# Sequence variants of a nanobody against bacterial Hsp90

Target, the bacterial molecular chaperone Hsp90: MSQTGKEYVMEKARELMDAHTCCAEAREAAQAWLDAIGTDKEAEMAENLIAELEEDLMPVEQLIAFAESEAGAGVFGDKAGEVAAHGRTIREAGGKYCDCPACAAVEAILEKKGELL

Starting nanobody, numbered sequentially rather than by an antibody scheme: EVQVVESGGGLVQPGGSLRLSCAASGFPDTFRYNRIGWYRQAPGNQHERVAIIFRSGHTLYPDSVKGRFTISRDNAKNTGYLQMNSLKSEDTAVYYCATRATFPMRYSKRYWGQGTQVTVSS

The two are predicted to dock like this:
């Protein structure tokens, strides 16, 4: 892996952690990977990070359908309408995934996932 | 309302086994879309994640428990499980189950149970 590729992903991991839209699990995984760089745990934490971020990145059509379902109302409660509306806004702008700062960082990291393994 | 309740904790001798359960309600047909995580906290320590199962079925464990702990789920019962084998005194902690539907991250909320005590002592 080139040093430039690794440095890029480190930068994006810090951007992900600092994003106000980042979930706790993604922040935890990014921090664990950054802390593991240069240790014998680095590869394990990179694998954990990739698995977490792939879980976090869902197609916007699936999110909309879920948020509008009775099942999604059970998960999101009073926020279900807001989640569906946000998904539609992203789709209308041509996006495939959530476009918030955290999701943008996730996409950037996953684009380079082969350089982490 | 979403509720998560752990059970199955207790006192066990070193080398013993326990099976923890994580019963979720408020997700009648959506539990299969959740990730389930098991965390533990001993006095004076930060939370440690000891297992996670993603909605895909993929699982991850830290080295401290790998090979000894197994996470699983039964979506029909809205329940996650943590099988803990070869327990050691350092496994003594309050164990918490957390579950979450993942998307989008800024609206996703992690729901925690109240915890179940696991004590490994001879």

All structures and effects on binding are estimates from a structure prediction model, and none has been measured.

Mutant 1. Phe54→Ser changes a CDR2 residue whose ring lies against Ala51, Glu52 and Glu55 on a target helix. Relative to the parent sequence, meaning the best design so far, the change is likely to be highly detrimental to binding. The mutant cannot be placed reliably on the target. Serine is presumably too small and polar to cover the alanine and the aliphatic stems of the glutamates, and Phe54 is retained.

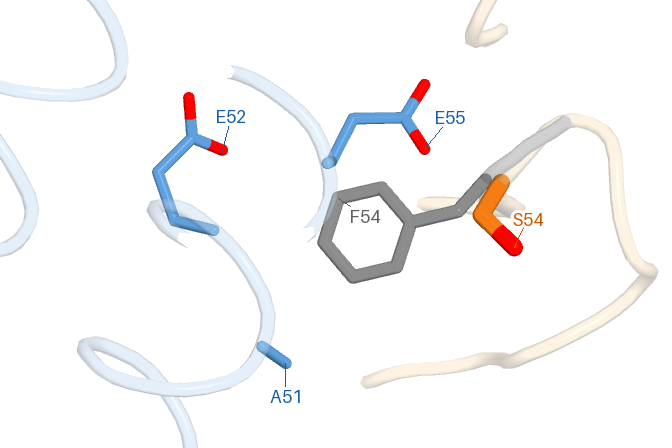
Phe54→Ser laid onto the parent pose, with the old side chain in gray, the new one in orange and target Ala51, Glu52 and Glu55 in blue. The close-ups each come from a single predicted structure, whose polar contacts are dashed; only those that persist from model to model count as bonds in the text.

Mutant 2. Arg35→Ile + Arg100→Ser + Tyr107→Met spans CDR1 and CDR3. Both arginines touch target Glu25; Arg100 forms a salt bridge with it, while Arg35 pairs with target Glu52 and Asp56. Tyr107 rests on target Val83. The computed verdict on this mutant is strongly detrimental, and it is discarded. No dependable binding geometry emerges. Removing positive charge opposite an acidic surface is a plausible cause, although the individual effects cannot be separated.

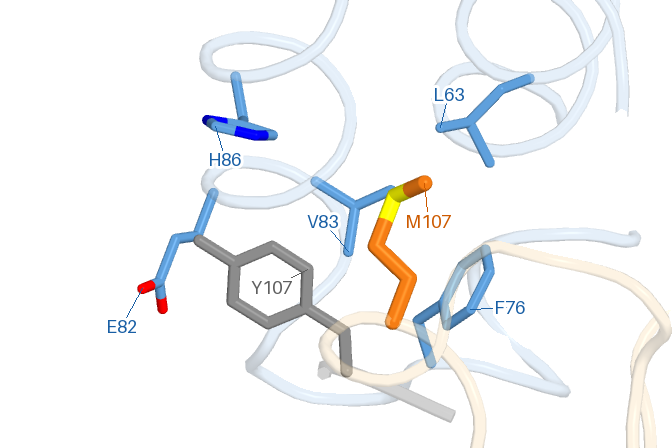
Tyr107→Met laid onto the parent pose, with target Leu63, Phe76, Glu82, Val83 and His86.

Mutant 3. Tyr61→Thr replaces a CDR2 residue that only grazes target Glu44. Predicted verdict: neutral for binding. Thr61 makes no persistent contact, which suggests that this position contributes little. Elsewhere, binder Tyr107 trades target Val83 for Val75, and binder Tyr33 leaves target Phe66. The parent sequence stands.

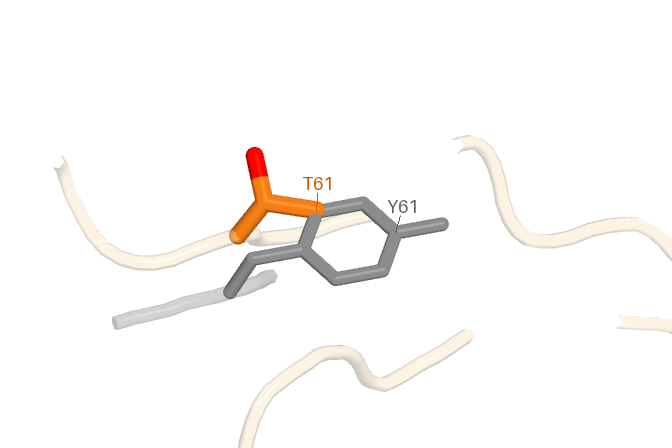
Tyr61→Thr, with no target residue near enough to draw.

Mutant 4. Phe54→Leu puts an aliphatic side chain in place of the ring covering target Ala51, Glu52 and Glu55. The change is expected to be neutral for binding and is not adopted. Leu54 still reaches Ala51 and Glu55, so a sizeable nonpolar group appears able to stand in for the ring. Binder Arg55 loses its salt bridge to target Glu55, and binder Arg49 replaces Arg110 as the partner of target Glu28.

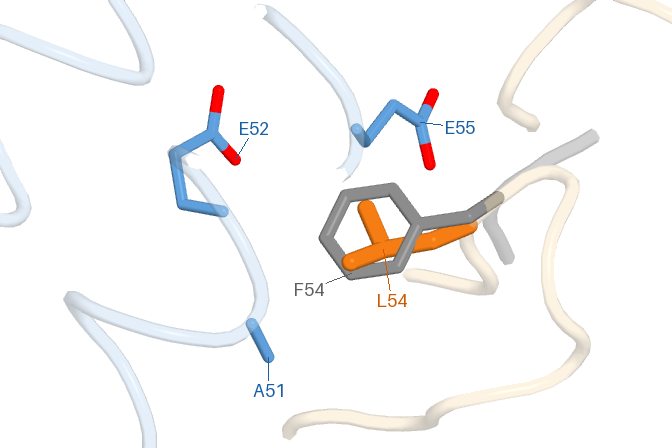
Phe54→Leu beside target Ala51, Glu52 and Glu55.

Mutant 5. Phe27→Trp enlarges a CDR1 residue that has no lasting contact with the target. In the model the change is inconsequential, and Phe27 stays. Trp27 also fails to engage the target, so its extra surface probably goes unused.

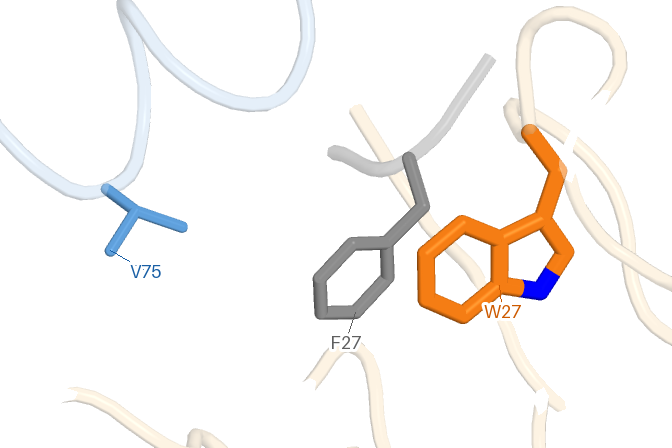
Phe27→Trp with target Val75.

Mutant 6. His58→Trp changes a CDR2 residue that sits just within reach of target Ala51. Predicted verdict: destabilizing for binding. The model finds no trustworthy placement, leaving no contacts to explain the result. The fused rings of tryptophan may be too bulky for the space beside the target helix. The change is dropped.

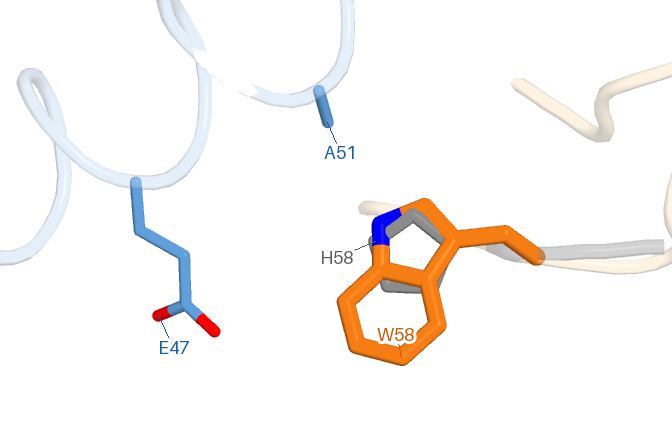
His58→Trp laid onto the parent pose, with target Glu47 and Ala51.

Mutant 7. Arg100→Tyr removes a CDR3 charge that lies against target Glu25 and forms a salt bridge with it. Predicted binding is about the same as for the parent sequence, which is kept. Tyr100 preserves the packing on Glu25 without the ion pair. Binder Arg35 gains a salt bridge to target Glu55 as binder Thr102 lets go of that residue, and the new pairing may offset the lost one.

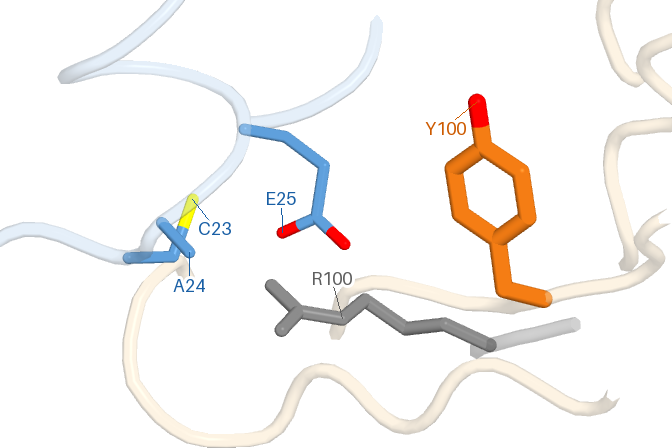
Arg100→Tyr near target Cys23, Ala24 and Glu25.

Mutant 8. Phe54→Tyr adds a hydroxyl to the ring that rests on target Ala51, Glu52 and Glu55. The computed verdict is beneficial, and this mutant becomes the parent sequence. Tyr54 keeps all of that packing and adds a hydrogen bond to Glu52. Tyrosine seems to suit a patch where nonpolar surface lies next to hydrogen-bond acceptors.

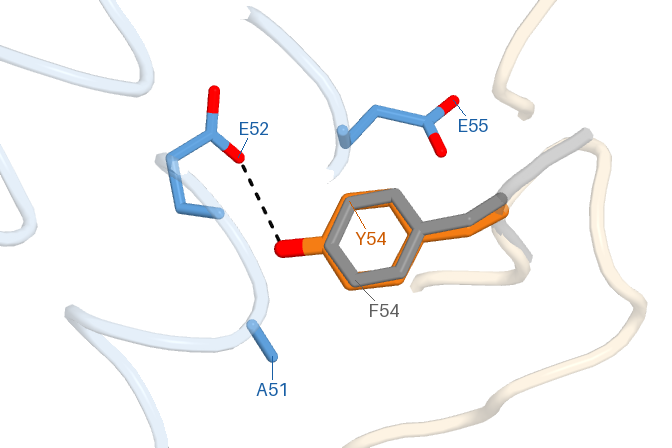
Phe54→Tyr beside target Ala51, Glu52 and Glu55.

Mutant 9. Phe103→Ile + Pro104→Phe + Arg110→Thr lies entirely in CDR3. In the parent sequence, Phe103 touches target Met58 and Phe66, Pro104 touches target Leu63, and Arg110 forms a salt bridge with target Glu25. Predicted verdict: strongly destabilizing for binding. Ile103 extends its contacts to target Leu63 and Phe76, and Phe104 to target Ile90 and Cys98. However, Thr110 hardly reaches Glu25, and binder Arg35 loses its bridge to target Asp56, even as binder Arg100 pairs with target Glu52 and Asp56. Altered charge pairing or loop shape may outweigh the added packing. None of the changes is kept.

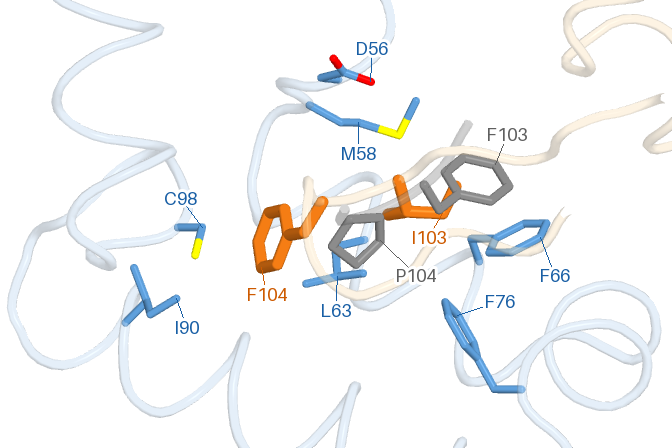
Phe103→Ile + Pro104→Phe among target Met58, Leu63, Phe66, Phe76, Ile90 and Cys98.

Mutant 10. Thr30→Val + Arg55→Tyr + Arg110→Val changes one residue in each CDR. Thr30 contacts target Phe66 and Ala71, Arg55 holds target Glu55 through a salt bridge and backbone hydrogen bonds, and Arg110 pairs with target Glu25. The combination is expected to be highly detrimental to binding and is set aside. The nanobody shifts, and neither valine keeps hold of the target. Tyr55 lies on target Glu54 and Glu55 and retains a backbone hydrogen bond, but binder Tyr54 loses its bond to target Glu52. The reduced positive charge may contribute, though no single change can be blamed.

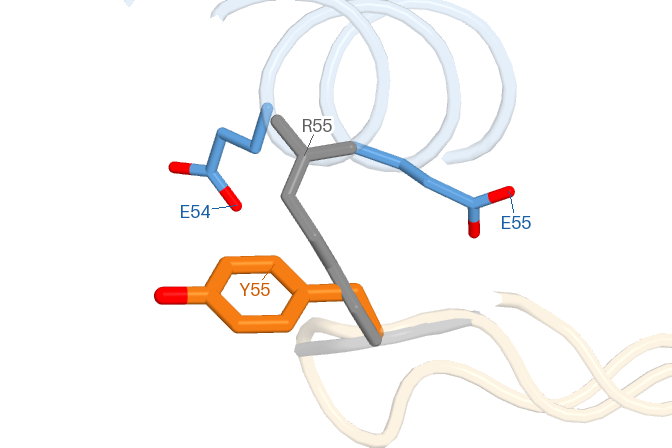
Arg55→Tyr with target Glu54 and Glu55, the parent binder laid onto the new pose.

Mutant 11. His58→Phe places a nonpolar ring at the CDR2 position that brushes target Ala51. The model rates the change as beneficial, and it joins Tyr54 in the parent sequence. Phe58 lies across target Glu47, Asn48 and Ala51. Binder Tyr54 now touches target Asn48 and moves its hydrogen bond there from Glu52, while binder Arg55 gives up its salt bridge to target Glu55. A phenyl ring plausibly covers this helix better than histidine does, without the bulk of tryptophan.

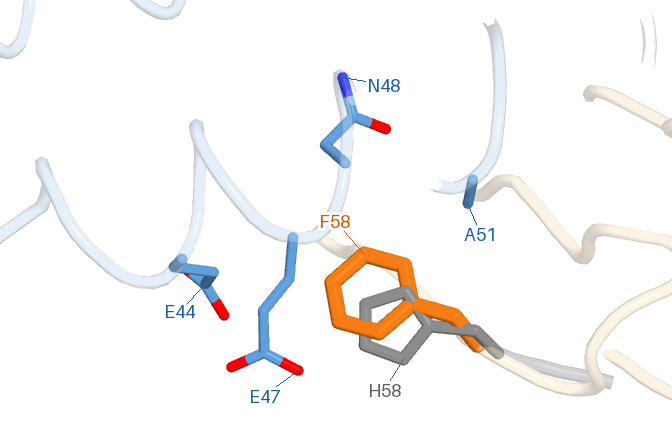
His58→Phe with target Glu44, Glu47, Asn48 and Ala51, the parent binder laid onto the new pose.

Mutant 12. Tyr54→Phe restores the starting residue, now alongside Phe58. Tyr54 is hydrogen-bonded to target Asn48 and also covers Ala51, Glu52 and Glu55. Predicted verdict: strongly destabilizing for binding. Phe54 keeps the other packing but loses Asn48, and binder Phe58 comes away from target Glu47 and Asn48. Since only the hydroxyl differs, it appears to help seat both rings on the helix. Tyr54 is retained.

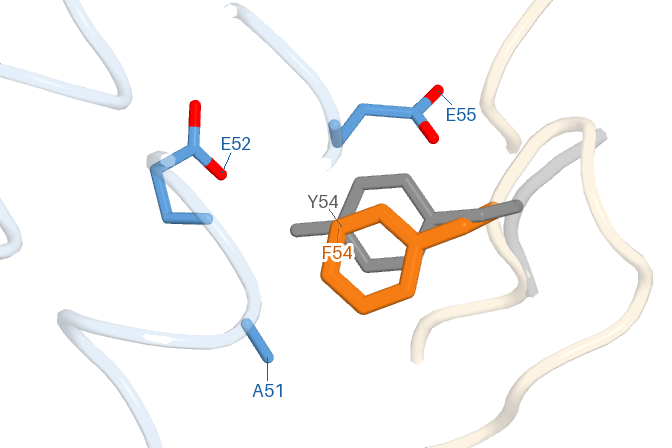
Tyr54→Phe with target Ala51, Glu52 and Glu55, the parent binder laid onto the new pose.

Mutant 13. Arg55→His + Pro104→Trp + Arg110→His alters CDR2 and CDR3. Arg55 makes backbone-mediated hydrogen bonds with target Glu54 and Glu55, Pro104 sits against target Leu63, Phe66 and Phe76, and Arg110 pairs with target Glu25 and Glu28. The set is predicted to be neutral for binding and is not carried forward. His55 keeps a backbone bond to Glu55, and His110 hydrogen-bonds to Glu25. Trp104 bonds to the backbone of target Met58 and reaches target Val60, Leu63, His86, Ile90, Tyr97 and Cys98. This broad contact may balance the lost salt bridges.

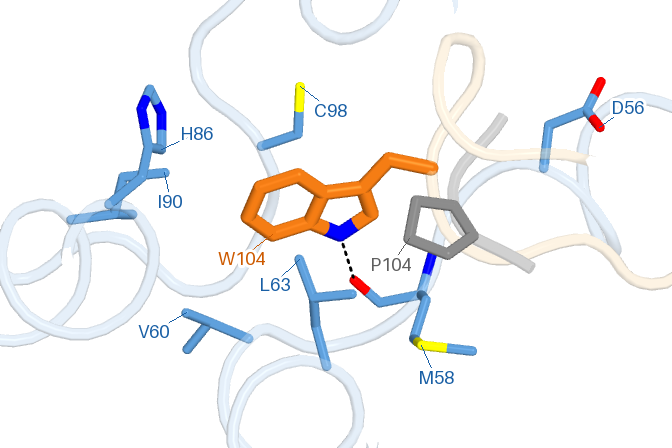
Pro104→Trp among target Met58, Val60, Leu63, His86, Ile90 and Cys98.

Mutant 14. Arg35→Ser + Phe103→Val + Tyr107→Phe makes side chains smaller in CDR1 and CDR3. Arg35 touches target Glu25, pairs with Glu52 and makes a backbone hydrogen bond to Glu55. Phe103 contacts target Phe66, and Tyr107 contacts target Val75 and Phe76. The computed verdict is beneficial, and all three changes enter the parent sequence. Ser35 keeps the backbone bond and adds a side-chain hydrogen bond to Glu55, Val103 touches both Phe66 and Val75, and Phe107 stays on Phe76. In this design, binder Arg100 pairs with target Glu25, Glu52, Glu55 and Asp56, which may make a charge at position 35 unnecessary. The gain cannot be assigned to any one change.

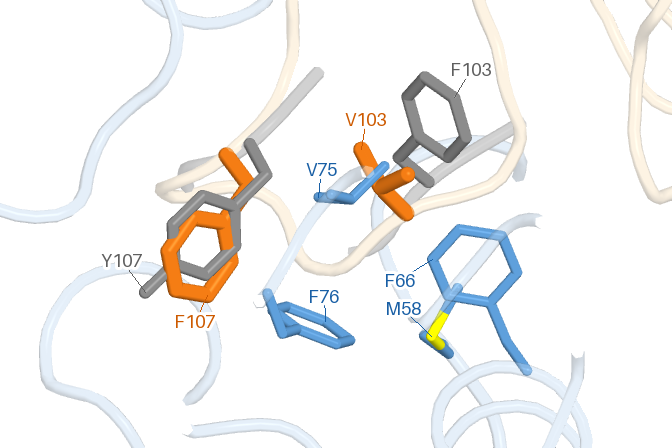
Phe103→Val + Tyr107→Phe with target Met58, Phe66, Val75 and Phe76.

Mutant 15. Ile52→Leu + Arg55→Asn + Arg100→Ser involves CDR2 and CDR3. Ile52 only skims target Asn48, Arg55 bonds with target Glu54 and Glu55, and Arg100 engages the acidic cluster just described. Predicted verdict: strongly destabilizing for binding. The mutant has no well-defined position on the target and is discarded. With Ser35 already present, losing Arg100 may leave the cluster without a countercharge, though the other changes could also contribute.

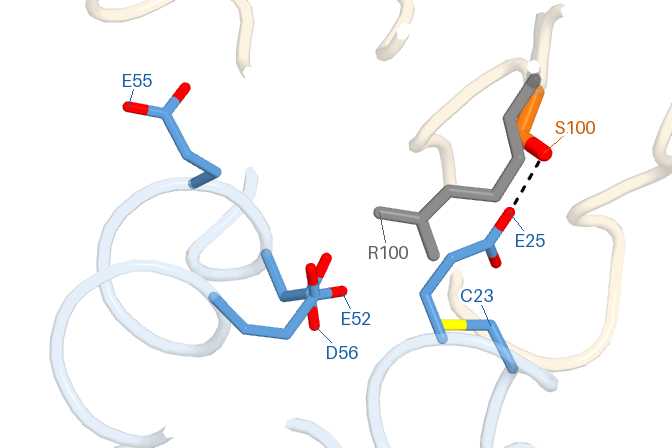
Arg100→Ser with target Cys23, Glu25, Glu52, Glu55 and Asp56.

Mutant 16. Met105→Pro replaces a CDR3 side chain lodged among target Cys22, Cys23, Asp56, Ala102 and Val106. The change is expected to be highly detrimental to binding, and Met105 stays. Pro105 keeps most of these neighbors but no longer reaches Val106. The nanobody moves, and binder Ser35 and Tyr54 lose hydrogen bonds to target Glu55 and Asn48, respectively. Proline's short reach and constrained backbone probably disturb the fit well beyond the loop.

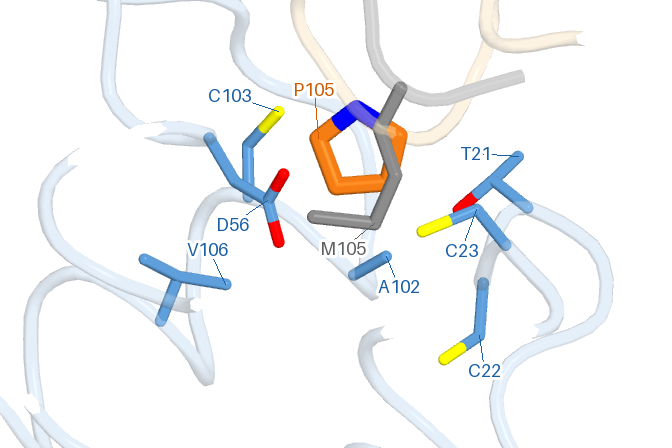
Met105→Pro among target Cys22, Cys23, Asp56, Ala102 and Val106.

Mutant 17. Phe107→Pro replaces the CDR3 ring that leans on target Phe76. The model rates the change as detrimental, and the parent sequence is kept. The binding geometry shifts, with Pro107 touching target Cys23 and binder Met105 withdrawing from target Cys22, Cys23 and Asp56. A reshaped loop and the missing aromatic contact are both plausible causes.

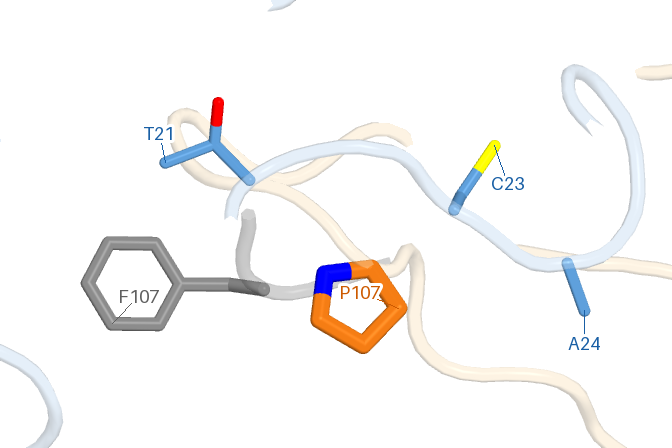
Phe107→Pro with target Thr21, Cys23 and Ala24, the parent binder laid onto the new pose.

The best design overall is mutant 14, which differs from the start by Arg35→Ser + Phe54→Tyr + His58→Phe + Phe103→Val + Tyr107→Phe. It ranks far above the start in predicted binding, and its interface is modelled with confidence.

Its sequence is: EVQVVESGGGLVQPGGSLRLSCAASGFPDTFRYNSIGWYRQAPGNQHERVAIIYRSGFTLYPDSVKGRFTISRDNAKNTGYLQMNSLKSEDTAVYYCATRATVPMRFSKRYWGQGTQVTVSS

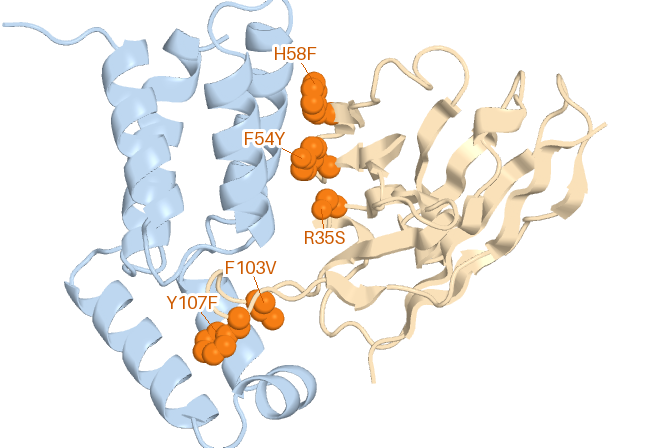
The whole final complex, with the target in pale blue, the binder in pale orange and the side chains that differ from the start as orange spheres.

Against the target helix running from Glu47 to Glu55, the predictions favor a pair of aromatic residues in CDR2. Binder position 54 does best with tyrosine, which supplies both packing and a hydrogen bond, and position 58 with phenylalanine. Serine at 54, tryptophan at 58 and loss of the Tyr54 hydroxyl are disfavored.

Opposite the target's acidic residues, the predictions favor positive charge supported by hydrogen bonds. Binder Arg100 and Arg110 supply the salt bridges, while Ser35 and Arg55 bond to target Glu55. Individual arginines can be replaced, but every mutant that loses two fares far worse, except the one combining histidines with Trp104.

In CDR3, the predictions favor nonpolar side chains. Binder Val103, Pro104 and Phe107 cover the target patch formed by Met58, Leu63, Phe66, Val75 and Phe76, and the long, flexible Met105 reaches toward target Cys22 and Val106. Added contacts alone do not ensure better predicted binding, and proline is best avoided at binder positions 105 and 107.